The target was the Holliday junction resolvase RusA, a prophage-encoded endonuclease from Deinococcus.

Target sequence: MLSLWIPGEALSLNNAYFNRRGGGRTLTPEGRAFKAHVKHLVLQERPALPARGRLALTLQFHGHWETKAGEPRRRDLSNAVKLLEDALFDALGMDDCRVRALSVTATQSDTPGMFVRLETI

Starting nanobody, numbered sequentially along the chain: QVQLQESGGGLVQAGGSLRLSCAASGSVISRAQVTWYRQAPGKQREWVATMYKSGKTYYASSVEGRFTLSRDNAKNTVYLQMNSLKPEDTAVYYCNLFLDPTQYWGQGTQVTVSS

Computed backbone of the complex, before any changes:
Amino acid sequence: MLSLWIPGEALSLNNAYFNRRGGGRTLTPEGRAFKAHVKHLVLQERPALPARGRLALTLQFHGHWETKAGEPRRRDLSNAVKLLEDALFDALGMDDCRVRALSVTATQSDTPGMFVRLETI
Amino acid sequence: QVQLQESGGGLVQAGGSLRLSCAASGSVISRAQVTWYRQAPGKQREWVATMYKSGKTYYASSVEGRFTLSRDNAKNTVYLQMNSLKPEDTAVYYCNLFLDPTQYWGQGTQVTVSS
């Protein structure tokens, strides 16, 4: 099992990459720092995950997801998920196709951060 | 149950220094992820710096090079050394301790940087 708390607001995909002429994408300095940050956490935790089998992934994005009136802000949750998932599985050296249960929430919170849990099914 | 107490806040002139402390009850600092957040009046709470269990430190870009985390496991305390302070650093500073799956918070300490 792996469990992480990554402090700070979720970095959007647009802030993590920029498009190159001729196609493809290049990581921004912020995107590279984020991926390095996730890699450090994975290495620190040394998760005992099996090399094969199915996994459940839980992602919780905490921060300013709502207006003062309690309405959803215009923030793209799926882009935040893609960036965090890419960083996580790159750091694990593992194929995300093993994920067979995915839970994602965005929570209005005064404590910006991202909670990650990865566990066997 | 872990209790946290921040201290070391106060009034300082721009260019000055302060050292904040976050003392935890029990011998938990070496096993915990310790994060400083800050919140200025009318602003969202923002991440400042984190020390991971390994002792590795990460900083928000606005404070990198000026702020330094350290810890003393024997005193169960994390320190935030804040140098070259700017009026923009004025905020209540909160210590957060993550011991999976639980987070613990202190009450905050006021830092005021005058020009």

All structures and effects on binding described here were computed, not measured.

## Mutant 1: positions 53, 54 and 58

Lys53→Asn/Ser54→Thr/Tyr58→Lys sharply reduced predicted binding, so the starting design remained the incumbent. In its CDR2, Lys53 formed a salt bridge with target Glu45, Ser54 hydrogen-bonded to target His40 and Gln44, and Tyr58 lay against target His37 and His40. The mutant could not be placed reliably, and no single mutation could be blamed.

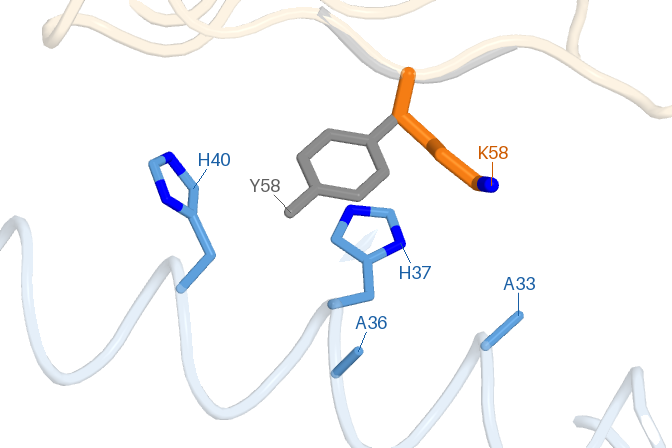
Tyr58→Lys laid onto the incumbent's pose near target His37 and His40, with the old side chain gray, the new one orange and target residues blue. These views use one predicted model apiece and draw its polar contacts as dashes; the description keeps to bonds found in a majority of the models.

## Mutant 2: position 101

Pro101→Asn left predicted binding essentially unchanged and was not kept. The CDR3 proline only grazed target Arg117, and the asparagine made similarly marginal contact with target Ser3, suggesting a position at the rim of the interface.

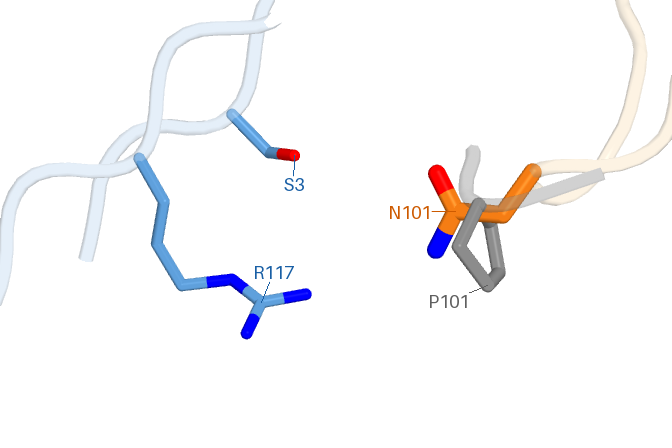
Pro101→Asn beside target Ser3 and Arg117.

## Mutant 3: position 52

With Tyr52→Arg, predicted affinity fell steeply. The CDR2 tyrosine had hydrogen-bonded to target His37 and rested on the helical surface formed by that residue, His40 and Leu41. The mutant gave no dependable complex, but a charged guanidinium group plausibly suited this partly nonpolar patch poorly.

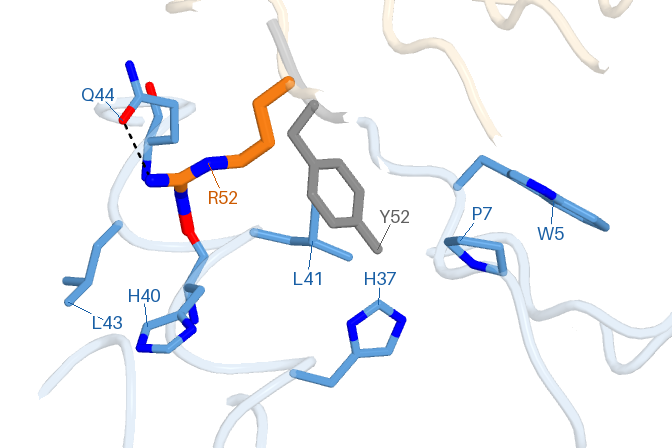
Tyr52→Arg among target His37, His40, Leu41 and Gln44.

## Mutant 4: position 103

Gln103→Asn scored below the incumbent. The CDR3 glutamine lay against target Trp5, whereas asparagine hardly reached it. Since the amide was preserved, the likely cost was the missing methylene and the reach it gave toward the indole ring.

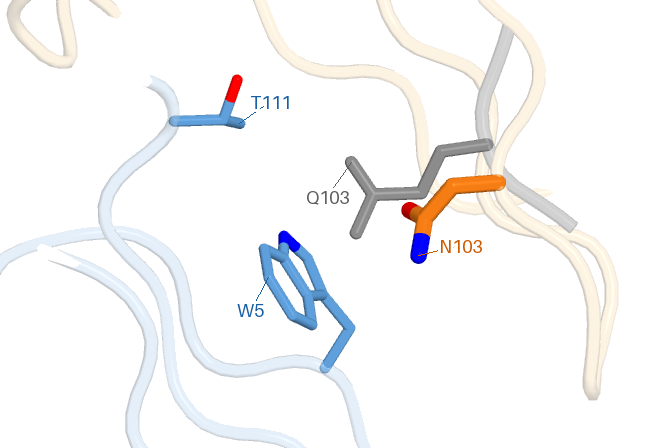
Gln103→Asn with target Trp5 and Thr111.

## Mutant 5: position 100

Asp100→Glu reduced predicted binding. In CDR3, the aspartate both hydrogen-bonded to target Ser3 and formed a salt bridge with target Arg117. Glutamate kept the hydrogen bond but lost the bridge. Charge alone was apparently insufficient, with the longer side chain carrying its carboxylate out of register.

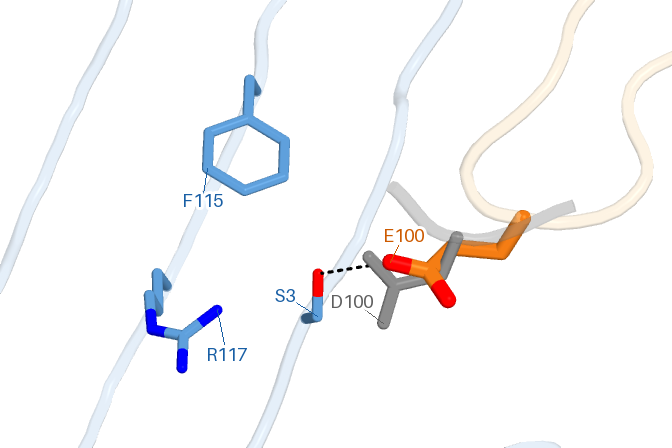
Asp100→Glu near target Ser3, Phe115 and Arg117.

## Mutant 6: positions 52, 54 and 98

Tyr52→Asn/Ser54→Glu/Phe98→Tyr scored far below the incumbent. The mutations altered both the CDR2 contacts with the target helix and the CDR3 ring resting on target Trp5. No trustworthy binding mode emerged. Losing nonpolar surface at binder position 52 may have contributed, but the effects could not be separated.

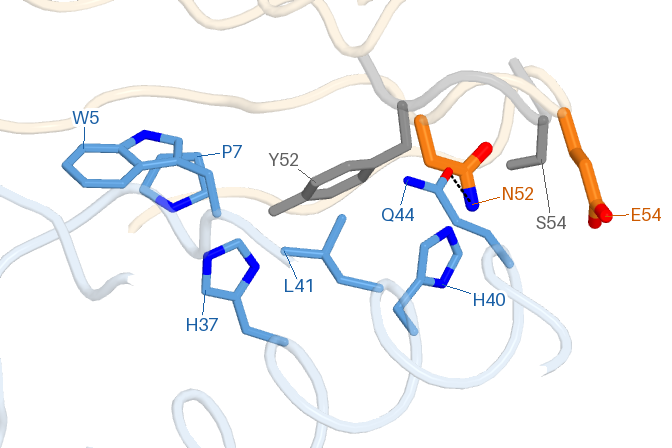
Tyr52→Asn/Ser54→Glu facing target His37, His40, Leu41 and Gln44.

## Mutant 7: position 33

Gln33→Leu caused a large fall in predicted affinity. This CDR1 glutamine had hydrogen-bonded to the backbone of target Trp5, which lies in a strand. Leucine cannot make that bond and might have left a backbone polar group covered but unsatisfied, although the mutant's placement was too uncertain to show this.

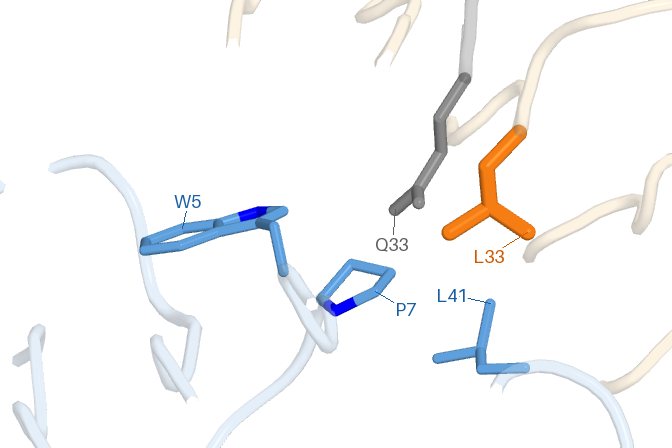
Gln33→Leu with target Trp5, Pro7 and Leu41.

## Mutant 8: position 98

Predicted binding was reduced by Phe98→Asn. The CDR3 phenylalanine had packed against target Trp5, which asparagine merely brushed. An indole offers a broad nonpolar face, and a small amide probably covered too little of it to replace an aromatic partner.

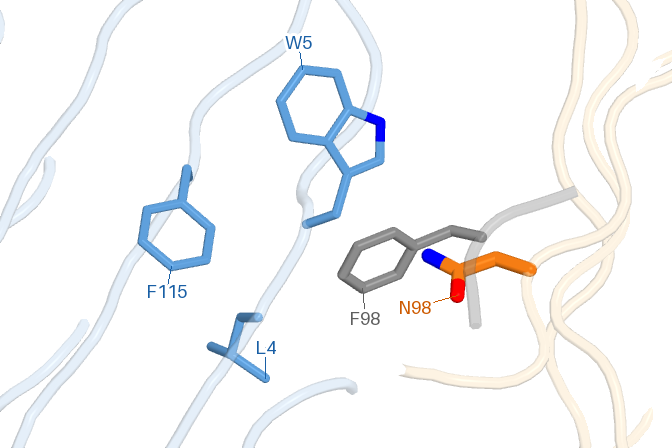
Phe98→Asn beside target Leu4, Trp5 and Phe115.

## Mutant 9: positions 50, 52 and 54

Under Thr50→Asn/Tyr52→Glu/Ser54→Asn, predicted affinity fell a long way. In the incumbent, Thr50 touched target Pro7, while Tyr52 and Ser54 engaged the target helix. The mutant had no convincing pose. A carboxylate near target Leu41 was a plausible liability, though it was not tested alone.

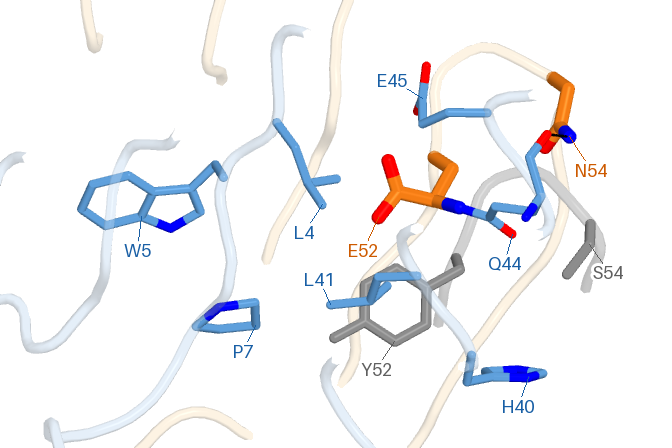
Tyr52→Glu/Ser54→Asn near target His40, Leu41, Gln44 and Glu45.

## Mutant 10: position 101

Pro101→Ser scored about level with the incumbent, which stayed in place. As with asparagine, a glancing contact with target Arg117 gave way to one with target Ser3. Binder Thr35 also lost its contact with target Pro7, at no evident cost. The loop did not seem to depend on proline's rigidity.

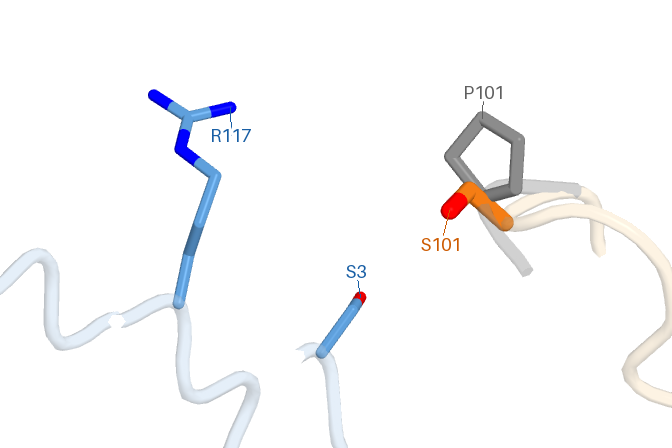
Pro101→Ser with target Ser3 and Arg117.

## Mutant 11: position 53

Lys53→Asn on its own reduced predicted binding. Lysine had paired with target Glu45 and held target Gln44 through packing and a backbone hydrogen bond. Asparagine made no persistent contact, and the backbone of binder Ser54 also let go of target Gln44. Length and positive charge probably both mattered. The loss was milder than in mutant 1, implying that the other mutations there added to the damage.

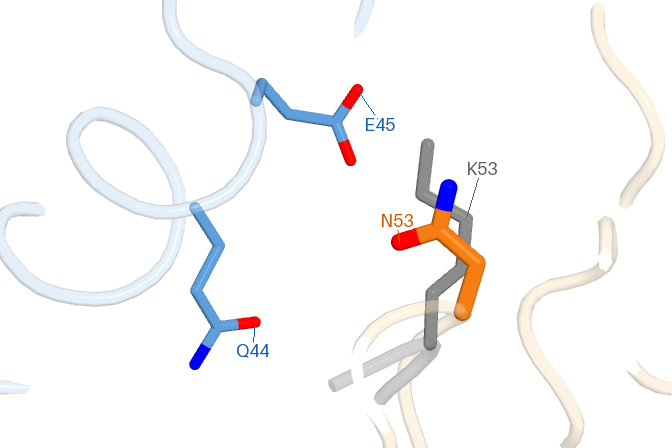
Lys53→Asn opposite target Gln44 and Glu45.

## Mutant 12: position 50

Thr50→Arg scored far below the incumbent. The compact CDR2 threonine had sat against target Pro7, and with arginine the binder could not be positioned with any confidence. A long, charged side chain was probably hard to accommodate beside that nonpolar ring.

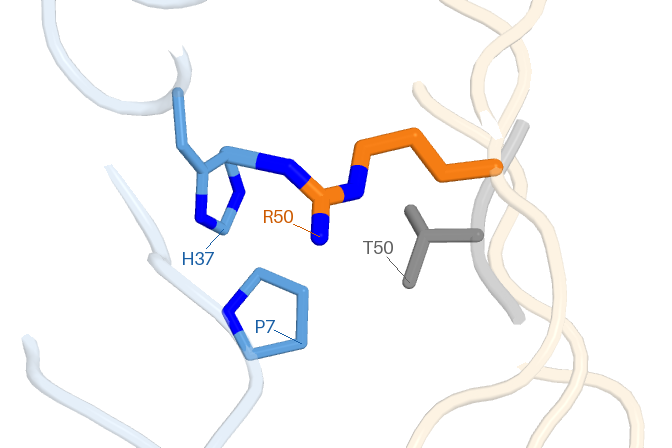
Thr50→Arg near target Pro7 and His37.

## Mutant 13: position 35

Predicted affinity fell heavily with Thr35→Tyr. This CDR1 threonine also touched target Pro7, and again no reliable complex resulted. Because mutant 10 had shed that contact harmlessly, crowding by the large phenol ring was a likelier explanation than loss of the threonine's packing.

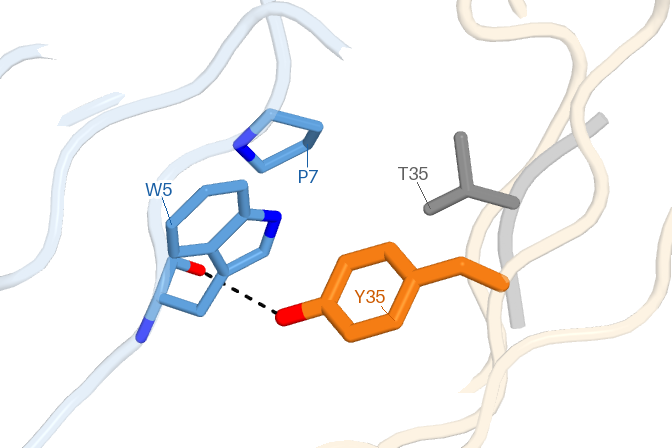
Thr35→Tyr beside target Trp5 and Pro7.

## Mutant 14: positions 52, 100 and 101

Tyr52→Lys/Asp100→Leu/Pro101→Phe greatly reduced predicted binding. It put a charge where the tyrosine had met the target helix and removed the carboxylate that engaged target Ser3 and Arg117. Earlier single mutants made both changes suspect, but the pose was unresolved and the phenylalanine's share unknown.

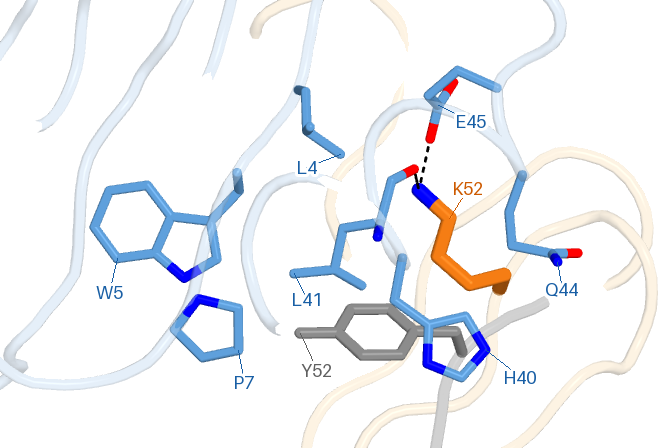
Tyr52→Lys among target His40, Leu41, Gln44 and Glu45.

## Mutant 15: positions 50, 53 and 103

Thr50→Phe/Lys53→His/Gln103→Arg scored far below the incumbent. It added bulk beside target Pro7, replaced the salt-bridge partner of target Glu45 with a shorter, mostly neutral residue, and introduced a charge near target Trp5. Any of these could have hurt, and there was no credible pose to help distinguish them.

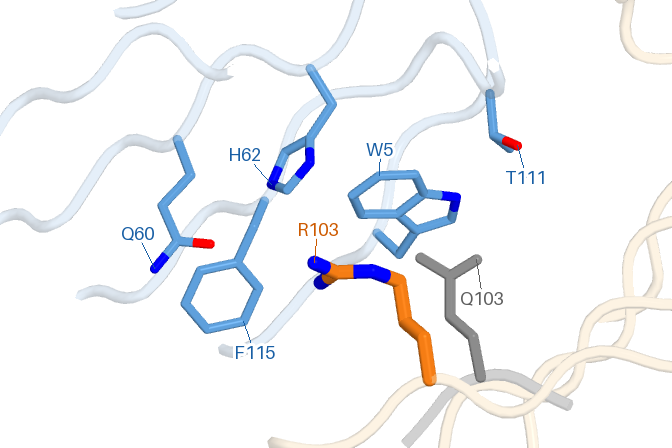
Gln103→Arg with target Trp5, Thr111 and Phe115.

## Mutant 16: positions 52, 54 and 58

Tyr52→Leu/Ser54→Ile/Tyr58→Trp improved predicted binding, and this mutant became the incumbent. Binder Leu52 gave up the tyrosine's hydrogen bond to target His37 but nestled against target His40, Leu41 and Gln44. Binder Ile54 exchanged the serine's hydrogen bonds for packing against target Gln44. Where binder Tyr58 had covered target His37 and His40, the tryptophan spanned target Pro7, His37 and Leu41.

Better nonpolar coverage of the helix was a reasonable interpretation, though no mutation could be credited individually. In this combination, at least, position 52 did not need an aromatic ring.

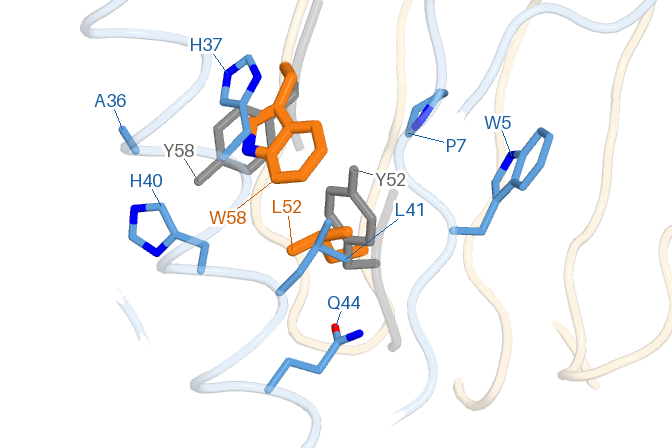
Tyr52→Leu/Tyr58→Trp with target Pro7, His37, His40, Leu41 and Gln44.

## Mutant 17: position 54

With Ile54→Asn, predicted affinity rose above that of the new incumbent, and the mutation was carried forward. Isoleucine had simply leaned on target Gln44, whereas asparagine hydrogen-bonded to its backbone, suggesting that a short polar side chain fitted better. In the framework, binder Arg45 gained packing against target Thr111, while the binder's own Gln44 lost a hydrogen bond to target His64.

Asn54 had also appeared in mutant 9, so that loss more likely arose from its companion mutations or its different surroundings.

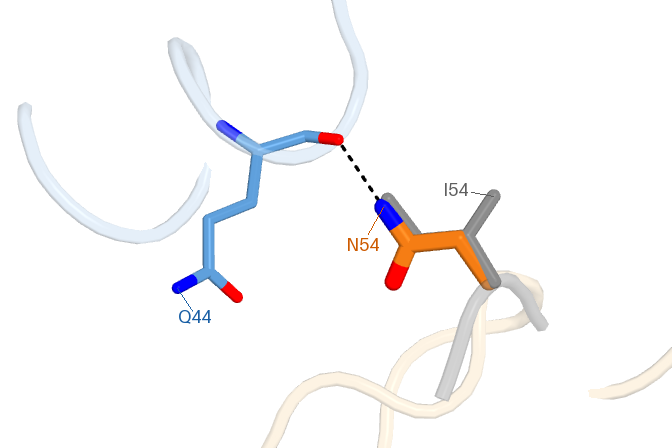
Ile54→Asn beside target Gln44, with the previous binder laid onto the new pose.

## Mutant 18: position 56

Lys56→Phe scored above the incumbent and replaced it. The CDR2 lysine had by now come to lie against target Gln44, and phenylalanine kept that partner, perhaps offering a flatter surface with no charge to desolvate.

Elsewhere, binder Trp47, Thr50 and Asp100 gained packing against target Gly8, Pro7 and Phe115, respectively, while binder Tyr37 lost contact with target Pro7 and binder Arg45 with target Thr111. The local contact alone did not explain the gain, which may have involved a subtle resettling of the interface.

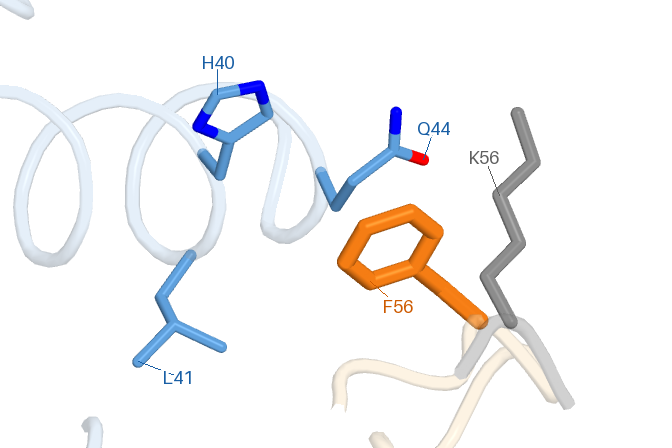
Lys56→Phe near target His40, Leu41 and Gln44.

## Mutant 19: positions 33, 98 and 100

Gln33→Asn/Phe98→Gly/Asp100→Ser severely reduced predicted binding and was discarded. Binder residue 33 switched its hydrogen bond from the backbone of target Trp5 to target Gln44. In the incumbent, Phe98 had covered target Leu4, Trp5 and Phe115, and Asp100 had engaged target Ser3, Phe115 and Arg117. Neither replacement held a lasting contact.

The binder shifted, gaining contacts with the target's helix and His64 but losing others at its Pro7, His37 and Pro112. Together, the mutations appeared to release the grip on the target's strands.

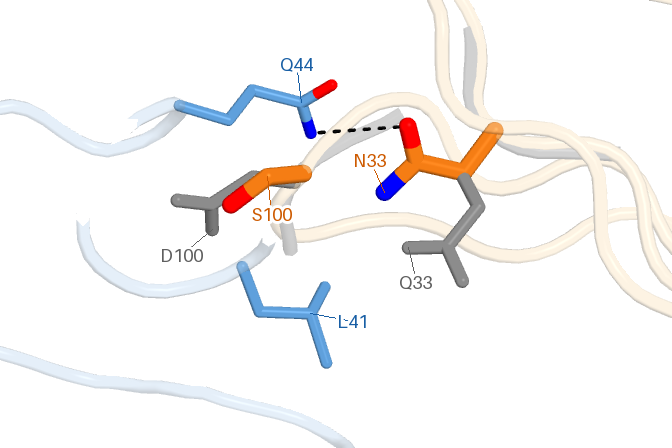
Gln33→Asn/Asp100→Ser with target Leu41 and Gln44, the previous binder laid onto the new pose.

## The resulting design

The best design was mutant 18, carrying Tyr52→Leu/Ser54→Asn/Lys56→Phe/Tyr58→Trp relative to the start, all in CDR2. It scored far above the starting nanobody, and its interface was modelled with confidence.

Final sequence: QVQLQESGGGLVQAGGSLRLSCAASGSVISRAQVTWYRQAPGKQREWVATMLKNGFTWYASSVEGRFTLSRDNAKNTVYLQMNSLKPEDTAVYYCNLFLDPTQYWGQGTQVTVSS

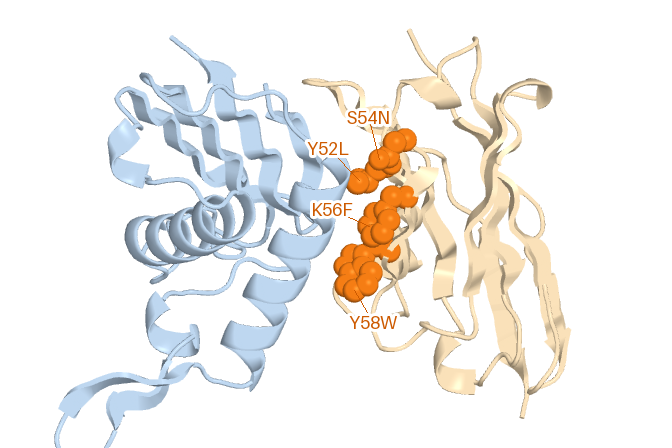
The whole final complex, with the target pale blue, the binder pale orange and side chains that differ from the start as orange spheres.

## What this target wants from a binder

Against the target's strands, the predictions favored keeping the binder's original residues: Gln33 to bond to the backbone of target Trp5, Phe98 and Gln103 to pack against that tryptophan, and Asp100 to link target Ser3 and Arg117. Reach appeared important, since a single methylene added at 100 or removed at 103 lowered predicted affinity. Binder position 101 tolerated asparagine or serine. Framework Tyr37, Gln44, Arg45, Trp47 and Trp105 also met the target but were never varied.

Along the target helix, the predictions favored a largely hydrophobic CDR2 face of Leu52, Phe56 and Trp58, with Leu52 and Trp58 supported only in combination. Beside it they favored polar anchors: Lys53 for target Glu45, and Asn54 for the backbone of target Gln44. They disfavored bulky replacements for binder Thr35 and Thr50 next to target Pro7, a charged residue at 52, a nonpolar leucine at 33, and small side chains at 53 or 98.